Substitutions in a minibinder against Pseudomonas putida PputGB1_5261

The binding site on the UPF0149 protein PputGB1_5261 from Pseudomonas putida posed a problem of mixed chemistry. Its largely helical surface interspersed aspartates and glutamates with nonpolar side chains, so a binder had to cover hydrophobic patches without leaving nearby carboxylates stripped of water and unpaired. Variants of an 89-residue minibinder were ranked against this site, each in comparison with the parent, the best design up to that round. All structures and binding outcomes described here were predicted by computation, and none came from an experiment.

Target sequence: MPNTQSPYIAFAMLLSSNGHPVTPAELHGLLIGRSCAGAGFDADAWLADAAQLLETEPGDTVRNALIGLQEMVKGELNSDDMAIVLLLPSDDAALSDRATALGQWCQGFITGFGLNAGGKDLSDEAKDVLQDLVAISQVQEALEESEDGESDYMEVMEYLRVAPLLLFSELAKPAAPAPKPSLH

Starting binder sequence: SEYERERDEIVRELLRLLDRYRGELLRHFDEIARVFRRLRLVDQLAFVVLLRREAEERGIPAEFLRRLWEVHREGFRRPYNRVVYRIDQ

This is the structural model for those sequences.
Amino acid sequence: MPNTQSPYIAFAMLLSSNGHPVTPAELHGLLIGRSCAGAGFDADAWLADAAQLLETEPGDTVRNALIGLQEMVKGELNSDDMAIVLLLPSDDAALSDRATALGQWCQGFITGFGLNAGGKDLSDEAKDVLQDLVAISQVQEALEESEDGESDYMEVMEYLRVAPLLLFSELAKPAAPAPKPSLH
Amino acid sequence: SEYERERDEIVRELLRLLDRYRGELLRHFDEIARVFRRLRLVDQLAFVVLLRREAEERGIPAEFLRRLWEVHREGFRRPYNRVVYRIDQ
């Protein structure tokens, strides 16, 4: 048997082989973005938003993968975790592929947030975070293949693991458990 | 890791200060901010998220959070801006 491909590549291949022009990063960003806007965690509502990126009706395998992704995100956002796991190419993938996916993730986030946040007033802090996401979404292959480029990618990626939680806390307002200094 | 241990120690110190100065956090802002600045930017953000989740429970005034956010944003020029500002070149 060949080596098992990363979960990112496996999902990307599932999407492309079923005719969907979307990447796993875009879909994960969309899901997090809609959740941060306070859209809740109804699976049918999630699939309706995802349909905008899928362009064609998903078969059962893609649909079940999307439902599974929703359940993972629901668990993360409703926990006391201080960071989420981003669905991105693995750390050993080419920097250009990781940077592209990071921008795709941010673009998905902005779309899902925008579809679901209408009419809400945002704090200056929330506006700052959204501006950061817009700026990052416009970074395509700006990172050089170097130690500096790797460091820059990691700084931005690590920040994006936390930034959505600020928006979620402001707009979705789940009851949070007592804080823990060192989480999961 | 050594980083995670140091981060956790700083967070524990911050939580102790918030408990100690409950009801008078703004009066002691400079002391708390000095400890907060020792966190990496991502950990500062995570700490702000924690405080926003628990502001009522911990008696944290909105102005304290706003000022802490300003301290956090002051630091953006060094690590985070390399990626963002490079696009402008």

In the starting model, helix 3 of the binder lay against a nonpolar patch that included target M82, V162, L165 and L166. Helix 4 ran from target E125 and D128 toward V139, L143 and D152.

1. R7L replaced an arginine in binder helix 1 that had no persistent contact with the target. Predicted affinity was essentially unchanged, and the starting design remained the parent. The leucine also found no lasting partner, consistent with a position outside the interface.

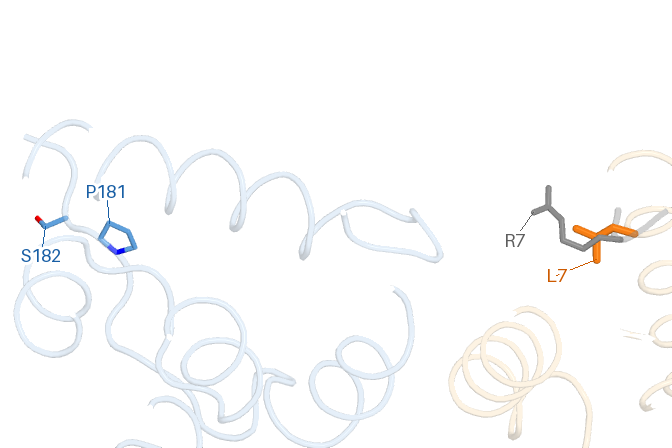
Binder substitution R7L, with the old side chain in gray, the new one in orange and target P181 and S182 in blue. Dashes in these pictures mark polar contacts in a single prediction; only those that persist from model to model count as bonds in the text.

2. R52H altered a helix 3 arginine that formed salt bridges with target E125 and E170 and rested against L166. Predicted affinity rose, and the variant became the parent. The histidine kept only the L166 contact, but binder R66 gained a backbone hydrogen bond with target E125, while binder F76 and R86 reached target V156 and L143, respectively. The shorter side chain may have let the binder settle more closely elsewhere, outweighing the lost ion pairs.

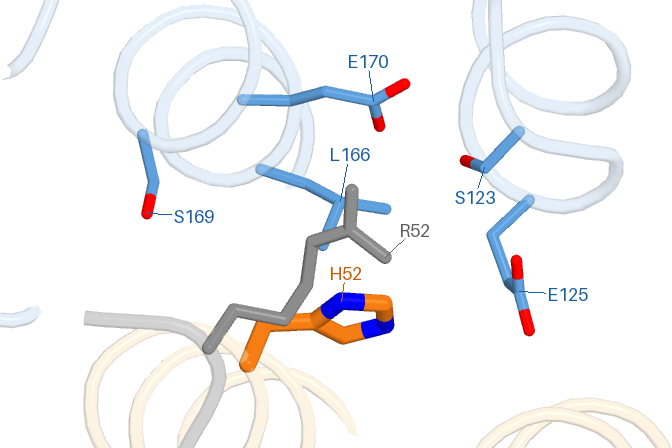
Binder substitution R52H with target S123, E125, L166, S169 and E170.

3. In helix 4, R82K exchanged an arginine that lay against target D152 and formed salt bridges with both D148 and D152. The modelled interaction got weaker. Although still positive, the lysine held no stable contact, and the recently gained contacts of binder F76 and R86 disappeared. Bridging the two aspartates probably depended on the reach and broad hydrogen-bonding edge of the guanidinium group.

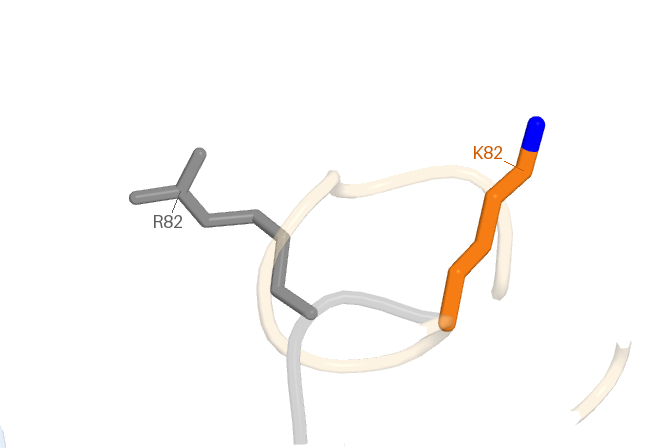
Binder substitution R82K, with the old binder superimposed on the new pose.

4. R73L placed leucine at a helix 4 position where arginine leaned on target D128 and paired with the charges of D128 and D132. Predicted affinity fell sharply. The variant could not be placed reliably on the target, so its contacts were unknown. Leucine cannot compensate carboxylates, and the loss of this electrostatic anchor was the likely cause.

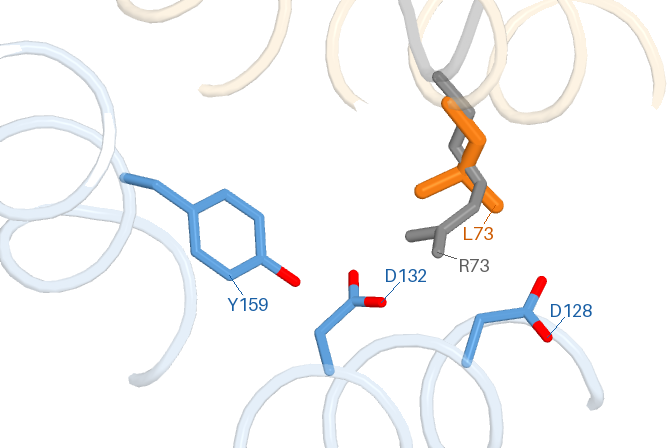
Binder substitution R73L with target D128, D132 and Y159.

5. Y80R replaced a helix 4 tyrosine that sat against target D132 and I136. The result was a decrease in predicted affinity. The arginine only grazed target E155, and the binder shifted: its I87 met target A135 and I136, while its R66, F76 and P79 lost contacts. Even on this acidic surface, a positive charge apparently could not stand in for the packing of a ring.

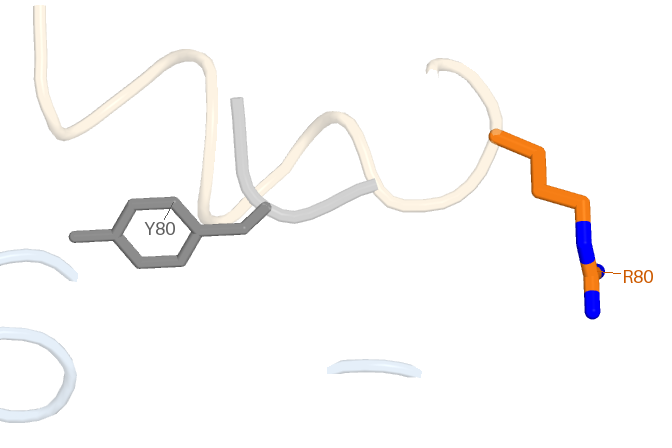
Binder substitution Y80R, with the old binder overlaid on the new pose.

6. R53F changed a helix 3 arginine that, in the parent, lay near the like charge of target K173. The modelled interaction became much weaker. The phenylalanine contacted target S169 and K173, but binder A46 left target M82, and binder E70 approached the similarly charged target D128. Accommodating a rigid ring at this polar edge may have cost more than relieving the repulsion gained.

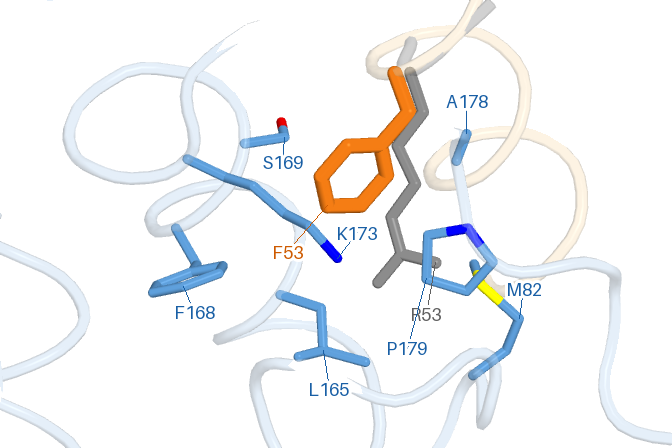
Binder substitution R53F with nearby target residues, including M82, L165, S169 and K173.

7. Y80F removed the hydroxyl from the binder tyrosine that contacted target D132 and I136. Predicted affinity increased, and the substitution joined R52H in the parent. The phenylalanine preserved both contacts, and binder V84 added one with target V139. Together with round 5, this suggested that the ring did the useful work, whereas the hydroxyl may have carried a desolvation cost with no hydrogen bond to repay it.

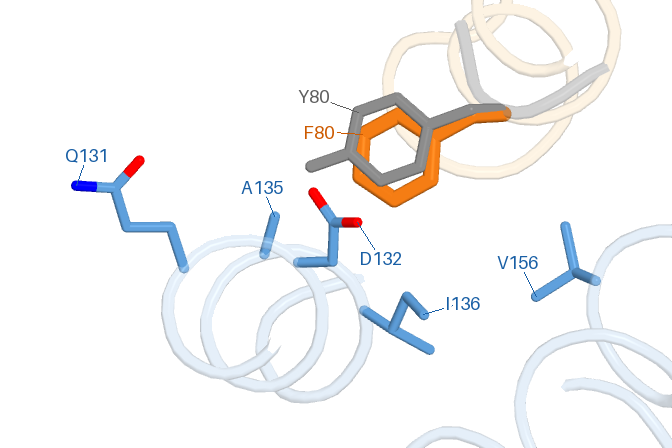
Binder substitution Y80F with target Q131, D132, A135, I136 and V156.

8. R53Q put a neutral amide in place of the binder arginine near target K173. Predicted affinity stayed about level, and the parent was retained. The glutamine made only glancing contact with target M82 and S169. The position thus seemed to accept flexible polar side chains, charged or not, pointing to the ring as the difficulty in round 6.

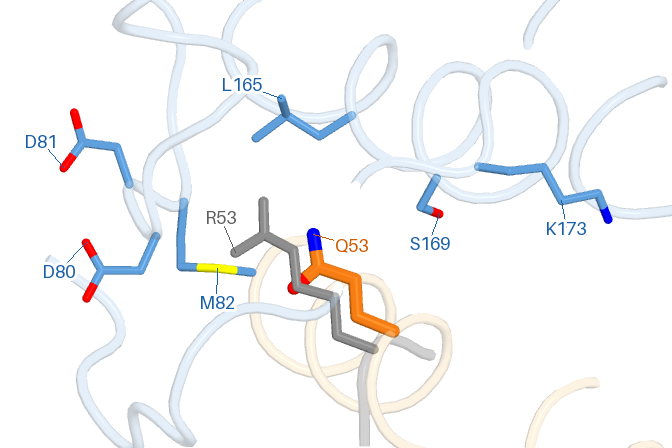
Binder substitution R53Q with nearby target residues, including D81, M82, S169 and K173.

9. W69K replaced a helix 4 tryptophan that covered target E125, D128, V129 and L166 and hydrogen-bonded to D128. Predicted affinity decreased. The lysine retained only E125, although binder H72 gained a contact with target Y159. The indole probably suited this mixed patch by supplying both a broad nonpolar face and a hydrogen-bond donor.

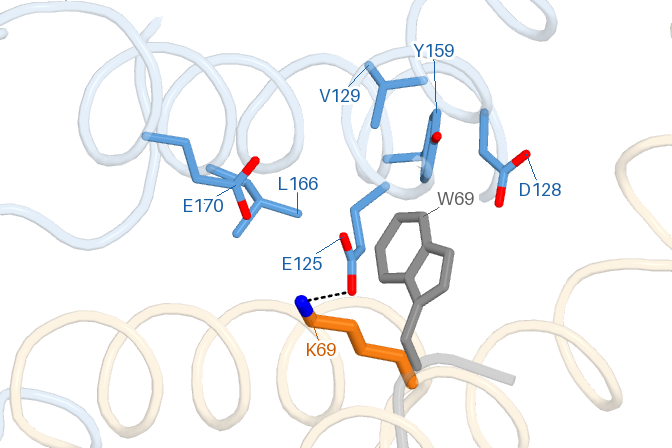
Binder substitution W69K with target E125, D128, V129, Y159, L166 and E170.

10. V42R introduced a long, charged side chain where a helix 3 valine touched target E158. The modelled interaction was about as strong as before, so valine was kept. The arginine maintained the contact and added a salt bridge to E158, but it also came near target R161. Attraction and repulsion may have roughly cancelled.

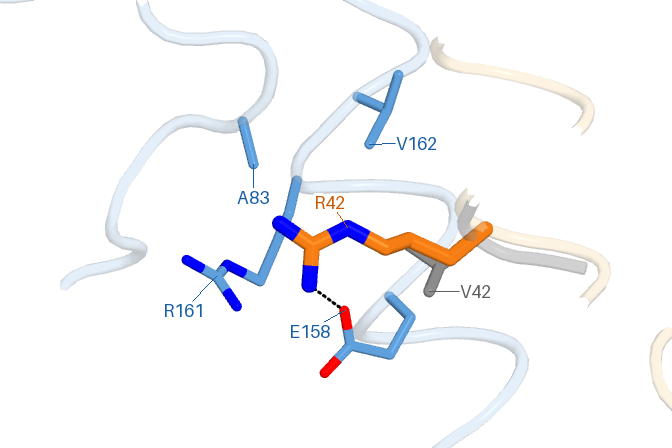
Binder substitution V42R with target A83, E158, R161 and V162.

11. V84L enlarged a helix 4 valine nestled among target A135, I136 and V139. A fall in predicted affinity followed. The leucine touched only I136, and binder F80 left target D132 and I136 for E155, which binder P79 no longer reached. Despite new contacts from binder H72 and F76, the extra bulk appeared to disrupt a close fit.

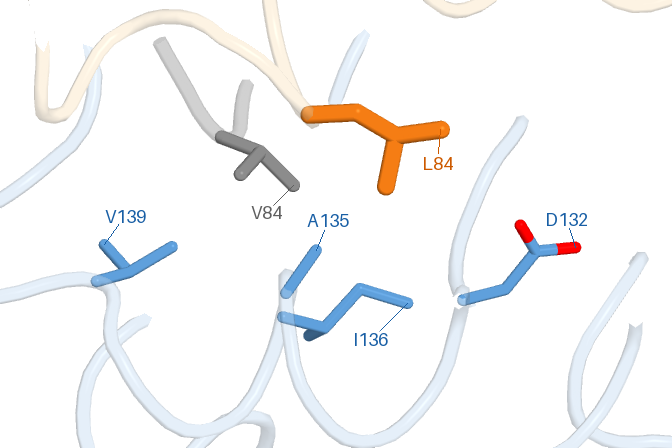
Binder substitution V84L with target D132, A135, I136 and V139.

12. E56I replaced a helix 3 glutamate that only brushed target P179. No appreciable change in predicted affinity resulted, and the parent stood. The isoleucine had no consistent target partner, suggesting that this peripheral position contributed little with either side chain.

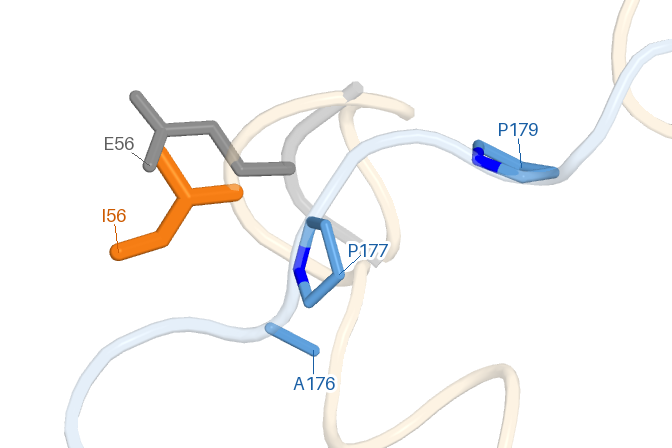
Binder substitution E56I with target A176, P177 and P179.

13. L45V shortened a helix 3 leucine seated against target Y159, V162 and A163. The modelled interaction got stronger, and the substitution was carried forward. The valine kept the same partners, while binder V42 gained contact with target V162 and binder R53 formed a hydrogen bond to target S169. The smaller side chain plausibly let helix 3 sit closer to the target.

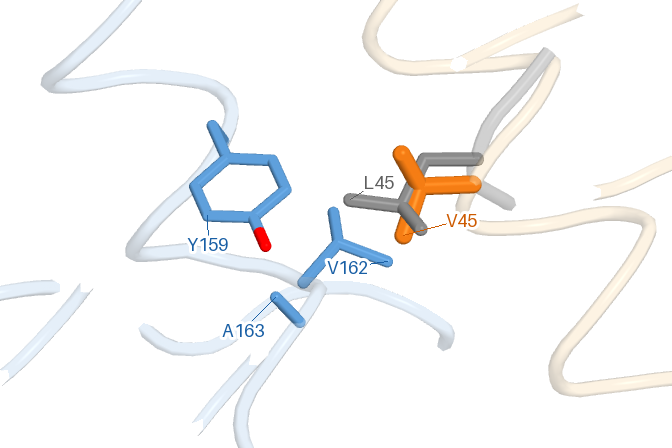
Binder substitution L45V with target Y159, V162 and A163.

14. P79G removed a helix 4 proline that rested on target D152 and E155. Predicted affinity decreased steeply. The glycine made no sustained contact; binder R53 lost its hydrogen bond and binder R66 parted from target D124 and E125, although binder W69 and F76 gained some packing. The proline probably provided both contact surface and a local backbone shape that flexible glycine could not hold.

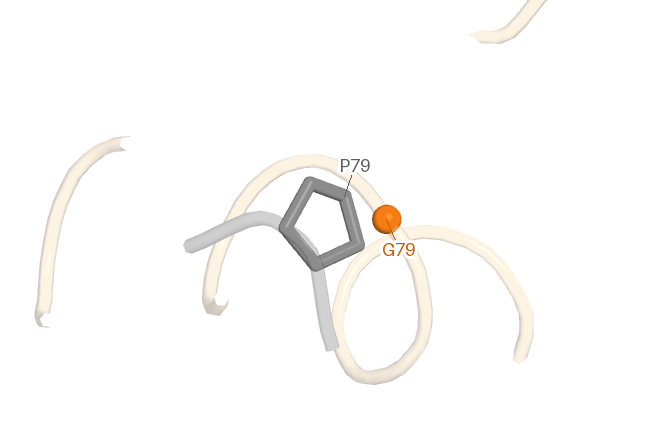
Binder substitution P79G, with the old binder superimposed on the new pose.

15. R86P altered an arginine in the loop after binder helix 4 that hydrogen-bonded to the backbone of target A142. The modelled interaction got far weaker. The proline did not engage the target, binder R66 lost target D124 and E125, and binder R53 switched from target S169 to the D81 backbone. Binder W69 and F80 added packing, evidently too little to compensate. The missing hydrogen bond, the backbone restriction of proline, or both could have been responsible.

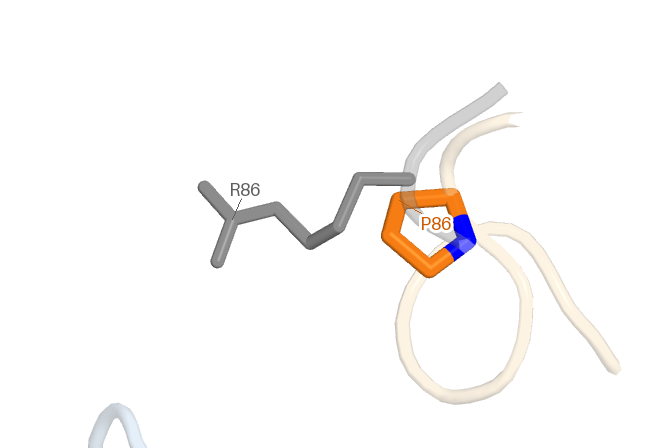
Binder substitution R86P, with the old binder overlaid on the new pose.

The best design overall combined R52H, Y80F and L45V. Its predicted affinity was far higher than that of the starting design, and its interface was modelled with confidence.

Final binder sequence: SEYERERDEIVRELLRLLDRYRGELLRHFDEIARVFRRLRLVDQVAFVVLLHREAEERGIPAEFLRRLWEVHREGFRRPFNRVVYRIDQ

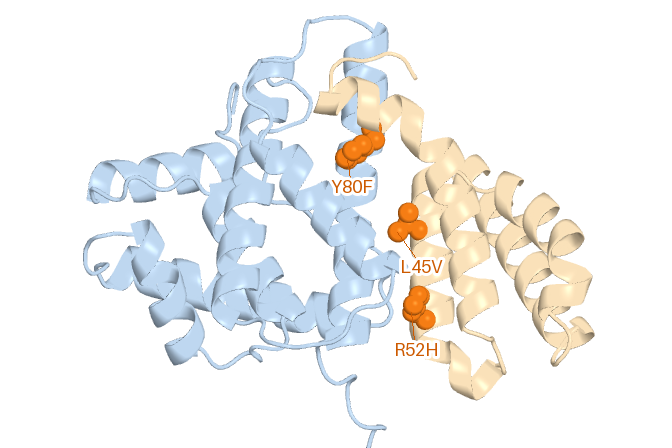
The final complex, with the target in pale blue, the binder in pale orange and the side chains changed by L45V, R52H and Y80F as orange spheres.

Overall, the predictions favored a binder that met the target's aspartate pairs with arginine: R73 for target D128 and D132, and R82 for target D148 and D152. They also favored a broad aromatic group at binder position 69, a ring without a hydroxyl at 80, proline at 79 and an arginine at 86 able to reach the target backbone. Compact side chains were preferred against the nonpolar patches, namely valine at binder positions 45 and 84 and histidine at 52, while position 53 suited a flexible polar residue. The substitutions tried at binder positions 7, 42 and 56 made little difference. The models argued against trading interface aromatics for positive charges, replacing the anchoring arginines (even with lysine at 82), adding bulk at 84 or a ring at 53, and introducing glycine at 79 or proline at 86.